# Designing a nanobody against a rhodanese domain-containing protein

The target is a rhodanese domain-containing protein from Vulcanimicrobiota bacterium.

Target sequence: MPRTSITAEELRNAAPNSVTLIDVRAKPDKQQLRGARRYDPEKLMKAEELDLPLPHDGPLVLYCGHGNSSAKLAERFRDAGFLNALYLEGGYAAAEEAGLPLEELSQEQPIPGEPDAGIKRI

Starting nanobody, numbered sequentially along the chain: QVQLVESGGGLVQAGGSLRLSCAASGSTISDYVVGWYRQAPGKQREVVATSNYDGKTYYADSVKGRFTISRDNDKNTVDLQMNNLKPEDTADYYCRAQRFVTGGIFADYWGQGTQVTVSS

Co-folded model of the target and the binder:
């Protein structure tokens, strides 16, 4: 069976820069996983297309707070052509417990073609 | 370890059809995301079509309705049926197989490519 998720232990053991981390927590506190790109999960679910400046060539690992909501977004990414999109089991909480590197929150990334932004993308 | 060998490329007139085939060996592709990519001279390699284990597919906008990807897990092959070909489809076509494996390893294999030329 092909995998749709990754554990925090597997992520910690992954080769450096072998995955792209996507933070989809609606209300993050002060920190994120190091190197993660942040997107608003509600805007991602509402976007007509996911034409994002993200690599299609390697795995994207989406994480939310505890891992429940990121599975649906990972499926949305796969439907949009990011067929190697995975979600982090146990979310940010599991990654923090496993000792993955953390950093201060980065700026939330824009979503091109967002319907309520009035931008004609595509 | 997976080895991928493409075949079926050639010269075809615009409006014609070709079927590309990718034969995999060394491991079954049933657990892989498989796909076809292309690279025209002077351009970056781009996705054409992909297929995963649960039947989901993706097609680039430029080929939707004209190209069909199919996989056969029993024959360990991935085919691309290309209909209504246009000169813009001229490129080297590459087969790719990808999956995430246990232990944090991302398996990612490419074939050597097959040339498709569409004359006007």

All structures and binding outcomes here are computational estimates, and none has been measured.

## The CDR3 loop

Round 1 tests G103L in CDR3. The starting design, our first template, has no reliable pose, so Gly103 has no assignable contacts. The variant is predicted to bind less avidly than the template, and its placement is equally uncertain.

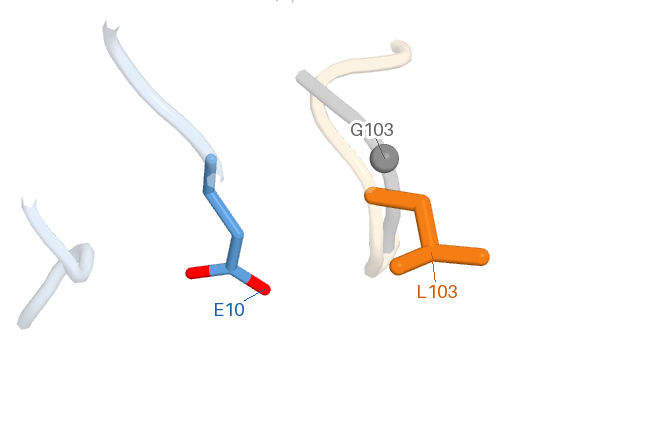
G103L near target Glu10, with the old side chain gray, the new one orange and target residues blue, as in all close-ups. Each close-up shows one of several predicted models, with close polar atoms joined by dashes; a bond that most other predictions lack is treated as absent in the text.

Round 2 mutates the neighboring Gly104, also without known partners, as G104V. With this change, the binder is expected to bind less avidly. No pose emerges, but the loop may need glycine's flexibility.

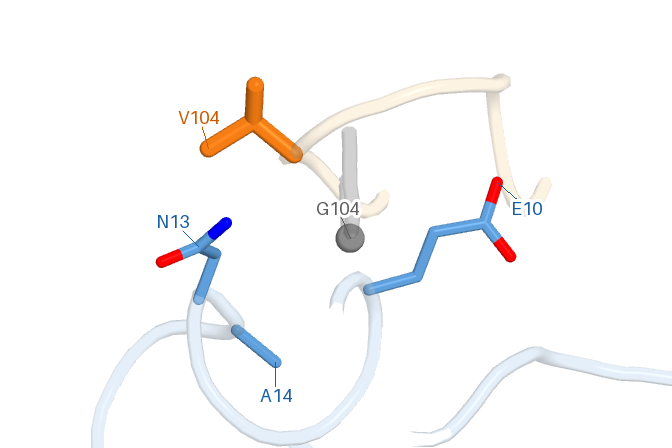
G104V with target Glu10, Asn13 and Ala14.

In round 3, R96N removes a positive charge from the base of CDR3, where contacts are likewise unknown. Predicted binding suffers, and the complex remains unresolved.

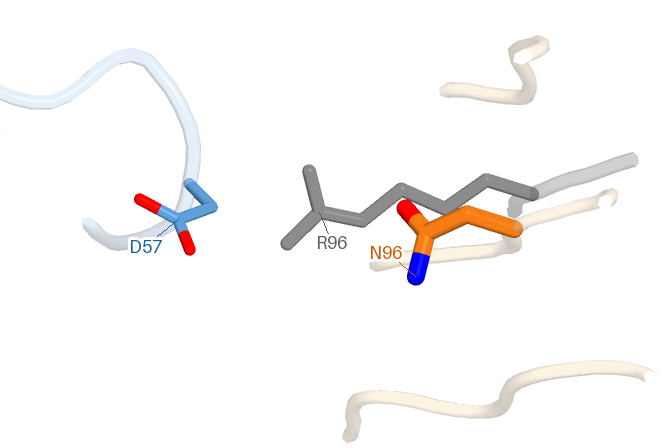
R96N with target Asp57.

Round 4 removes a negative charge from the loop's other end with D108A. This variant is predicted to bind less avidly. Neither residue can be placed reliably, so contacts offer no explanation.

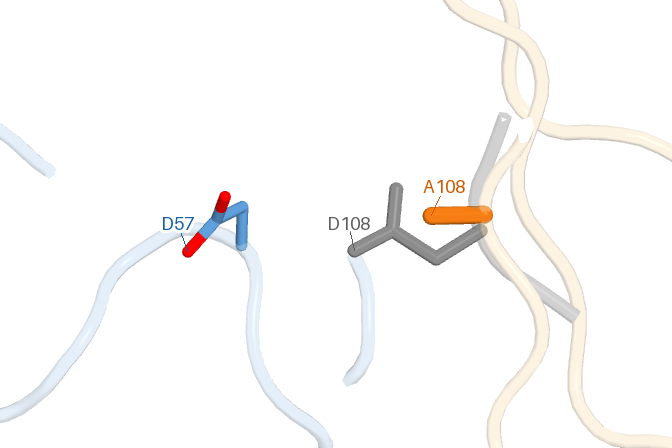
D108A with target Asp57.

Round 5 returns to Arg96 with R96S. The binder is expected to bind less avidly, again without a dependable pose. Both neutral replacements fall short, suggesting that arginine's charge or reach matters.

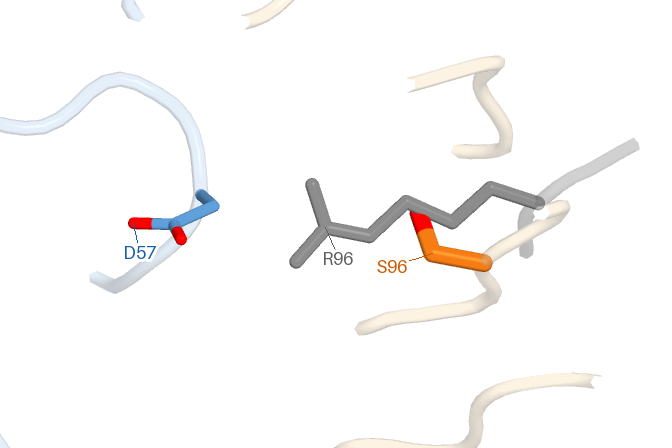
R96S with target Asp57.

In round 6, F100L replaces an aromatic CDR3 residue whose partners are undefined. Predicted binding improves greatly, and this variant becomes the template. A credible pose appears, with Leu100 resting against target Arg3 and Ile6. The smaller, flexible side chain probably fits this surface better than a rigid ring.

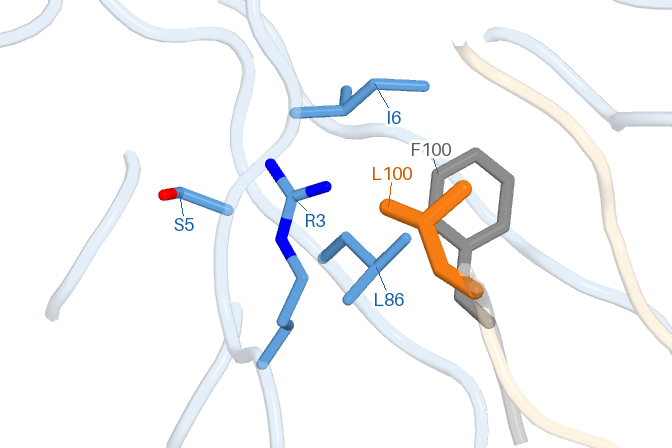
F100L with target Arg3, Ser5, Ile6 and Leu86.

Round 7 tests T102V, where the binder's threonine only grazes target Arg3 and Glu10. The variant is predicted to bind far less avidly, and the pose becomes unreliable. Valine is similar in size, so the hydroxyl may matter near these charges, although such light contact explains little.

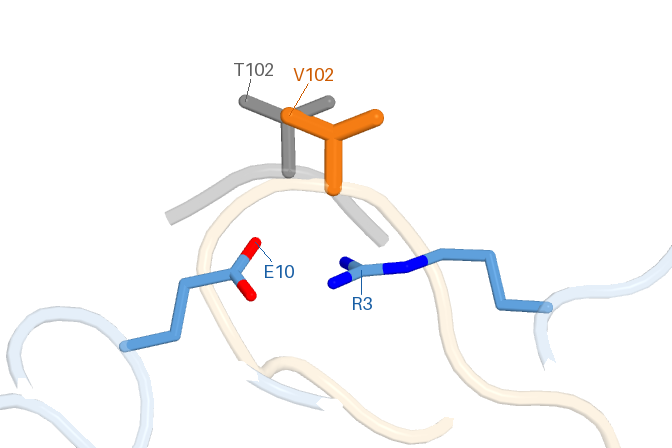
T102V with target Arg3 and Glu10.

## Across the three CDRs

Round 8 combines D31E in CDR1 with Y53F in CDR2. Asp31 hydrogen-bonds to the backbone of target Met1 and lies against Met1 and Pro2, while Tyr53 also leans on Pro2. The binder is expected to bind much as before, and the template stays. Glu31 and Phe53 preserve those contacts, plausibly because the carboxylate and ring survive, although framework Tyr37 loses its hydrogen bond to target Asp57.

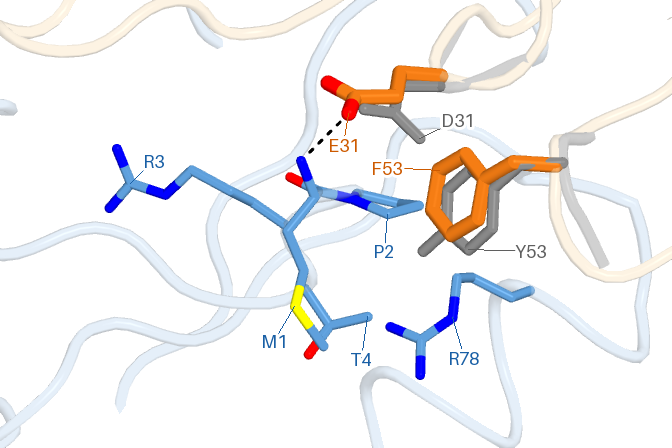
D31E and Y53F with target Met1, Pro2, Arg3, Thr4 and Arg78.

Round 9 pairs L100I with G104V. Leu100 sits against target Arg3 and Ile6, and Gly104 brushes Glu10 and Ala14. Predicted binding suffers greatly, with no trustworthy pose. Both new side chains branch close to the backbone and could constrain CDR3, but their effects cannot be separated.

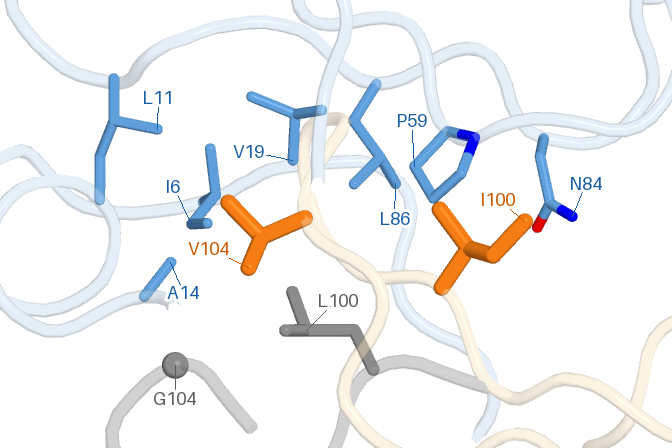
L100I and G104V laid onto the template's pose, with target Ile6, Ala14, Pro59 and Leu86 among the residues drawn.

Round 10 combines K56L with G104E. Lys56, in CDR2, lies along target Arg78 and Asp79 and forms a salt bridge with the latter; Gly104 skims Glu10 and Ala14. The variant is predicted to bind far less avidly and cannot be placed with confidence. Losing the salt bridge, adding an acid near target Glu10, or both could be responsible.

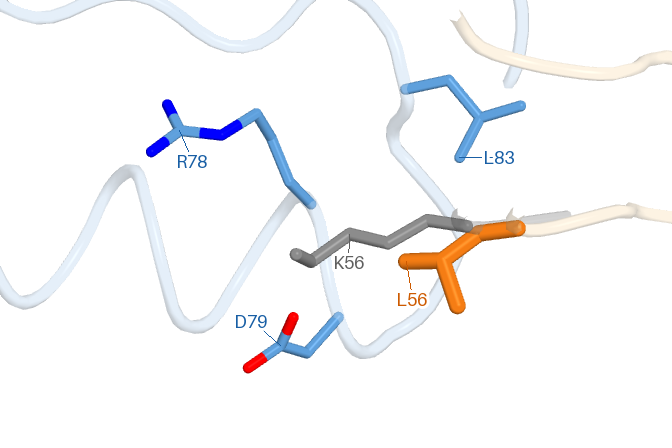
K56L with target Arg78, Asp79 and Leu83.

Round 11 changes that lightly contacting glycine alone, with G104S. The binder is expected to bind far less avidly, and the pose is lost. Since even serine is poorly tolerated, the loop probably needs glycine's backbone freedom or has no room for a side chain.

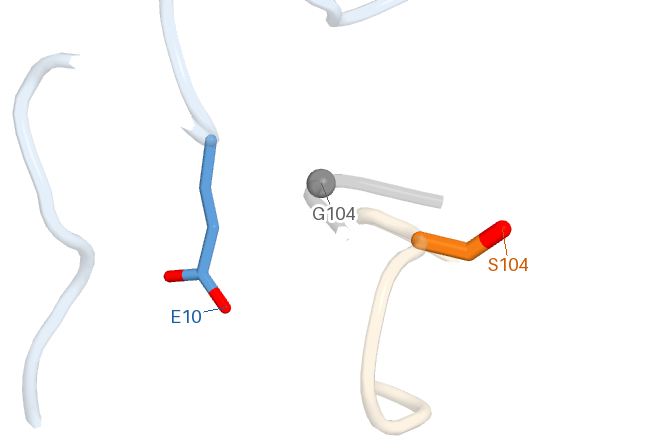
G104S with target Glu10.

In round 12, L100D replaces the leucine lying against target Arg3 and Ile6. Predicted binding suffers greatly, and no convincing pose remains. Although Arg3 offers an opposite charge, this site seems to require nonpolar packing that aspartate cannot supply.

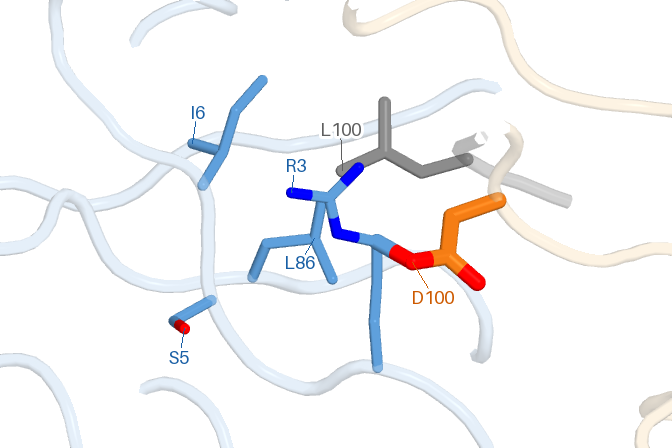
L100D with target Arg3, Ser5, Ile6 and Leu86.

## The target's loops and the helix around Asp79

Round 13 tests Q98R in CDR3, where glutamine hydrogen-bonds to target Asn84. The variant is predicted to bind about as well as the template, which is retained. Arg98 instead bonds to the backbone of target Asp57, apparently an even trade.

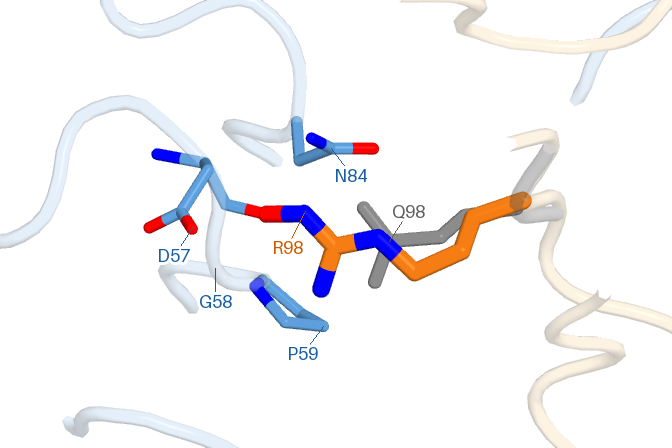
Q98R with target Asp57, Gly58, Pro59 and Asn84.

In round 14, K56R replaces the lysine that touches target Arg78 and pairs with Asp79. The binder is expected to bind far more avidly, and this variant becomes the template. Arg56 forms salt bridges with both Glu75 and Asp79 on the target helix. Its broad guanidinium group spans the acids, which presumably outweighs the nearby like charge of Arg78. Meanwhile, target Asp57 loses its hydrogen bond to binder Tyr37 and its salt bridge to Arg96, which now bonds to its backbone.

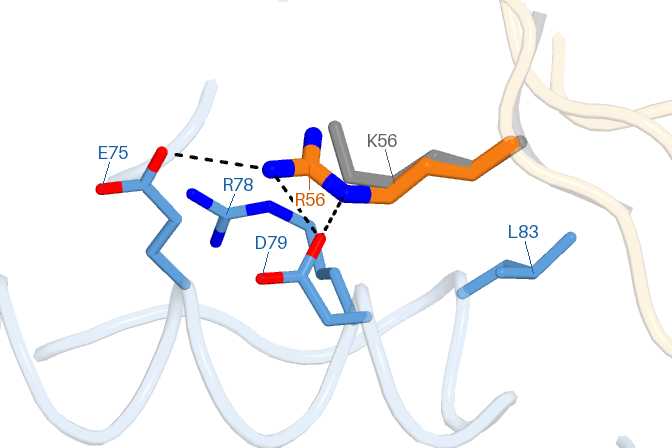
K56R with target Glu75, Arg78, Asp79 and Leu83.

## CDR3, CDR2 and the target's N-terminal segment

Round 15 tests the reversion L100F, at the leucine contacting target Arg3 and Ile6. Predicted binding suffers greatly. Phe100 keeps those partners and reaches Leu86, and binder Arg96 regains its salt bridge with Asp57. However, binder Tyr58 leaves target Leu83, and Phe106 leaves Ile6. The larger ring may displace neighboring packing, so added contacts need not mean a better fit.

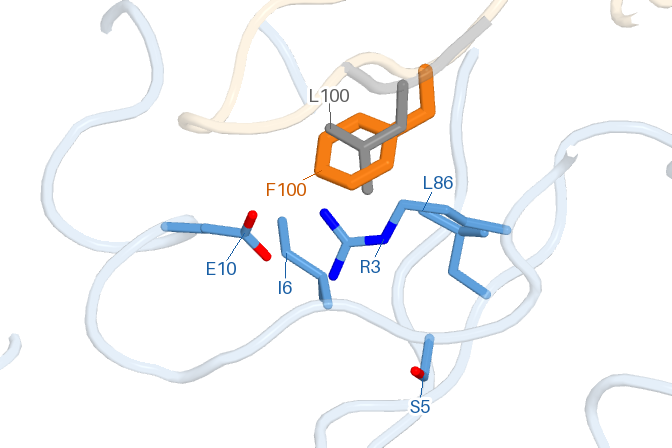
L100F with target Arg3, Ser5, Ile6, Glu10 and Leu86.

Round 16 combines Y53W with Q98E. In this template, Tyr53 rests on target Pro2 and hydrogen-bonds to the Arg3 backbone, while Gln98 bonds to Asn84 and the Asp57 backbone. The variant is predicted to bind far less avidly and has no reliable pose. Glutamate cannot donate hydrogen bonds as glutamine does and may repel Asp57, but neither mutation is tested alone.

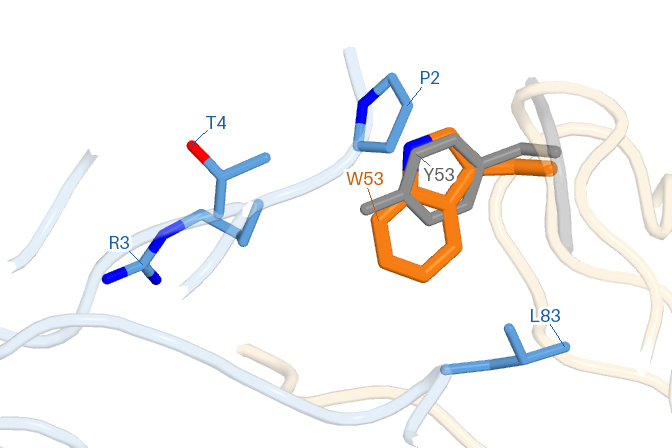
Y53W laid onto the template's pose, with target Pro2, Arg3, Thr4 and Leu83.

Round 17 combines N52D with Y53W. Asn52 lies against target Leu83, and Tyr53 meets Pro2 and the Arg3 backbone. The binder is predicted to bind more avidly, and both mutations are kept. Asp52 only grazes Leu83, while Trp53 stays on Pro2 without the hydrogen bond. Binder Arg56 now reaches Leu83, Leu100 reaches Leu86, and Arg96 regains its salt bridge with Asp57, although the Tyr58 contact with Leu83 and the Phe106 contact with Ile6 disappear.

Round 15 loses those same contacts, so they cannot alone explain its result. Here, repacking may account for the gain, but neither mutation can take sole credit. Tryptophan's tolerance in this variant does cast suspicion on Q98E in round 16.

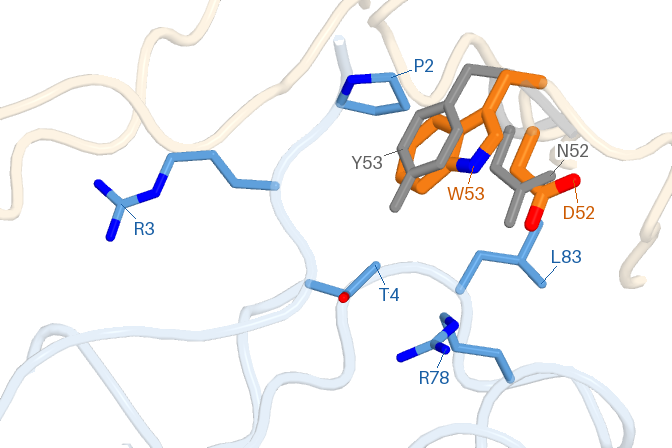
N52D and Y53W with target Pro2, Arg3, Thr4, Arg78 and Leu83.

## What the target wants from a binder

The best design carries N52D, Y53W, K56R and F100L. It has a confidently modelled interface and is predicted to bind far better than the starting nanobody.

Final sequence: QVQLVESGGGLVQAGGSLRLSCAASGSTISDYVVGWYRQAPGKQREVVATSDWDGRTYYADSVKGRFTISRDNDKNTVDLQMNNLKPEDTADYYCRAQRLVTGGIFADYWGQGTQVTVSS

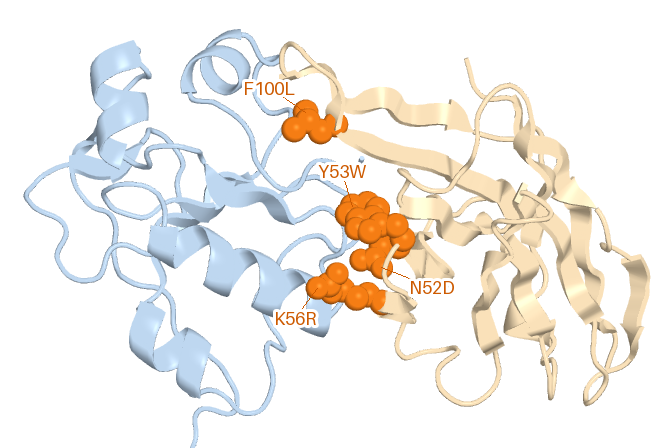
The final complex, with the target pale blue, the binder pale orange and side chains that differ from the start as orange spheres.

The predictions most clearly favor leucine at binder position 100, fitted against target Arg3, Ile6 and Leu86, and arginine at 56, bridging Glu75 and Asp79. They also favor keeping Arg96 beside target Asp57 and a hydrogen-bond donor at 98, facing Asp57 or Asn84.

At the target's N-terminus, the models accommodate an acid at binder position 31 against Met1 and an aromatic ring at 53 against Pro2, with Trp53 favored in company with Asp52. Binder Val33, Tyr37, Tyr58 and Phe106 supply further packing, though none was varied.

The predictions favor leaving Thr102, Gly103 and Gly104 intact near target Glu10, to which the Gly103 backbone hydrogen-bonds. They argue against phenylalanine or aspartate at 100, small neutral residues at 96 and alanine at 108. Isoleucine at 100, leucine at 56 and glutamate at 98 are also suspect, but were tested only alongside other mutations.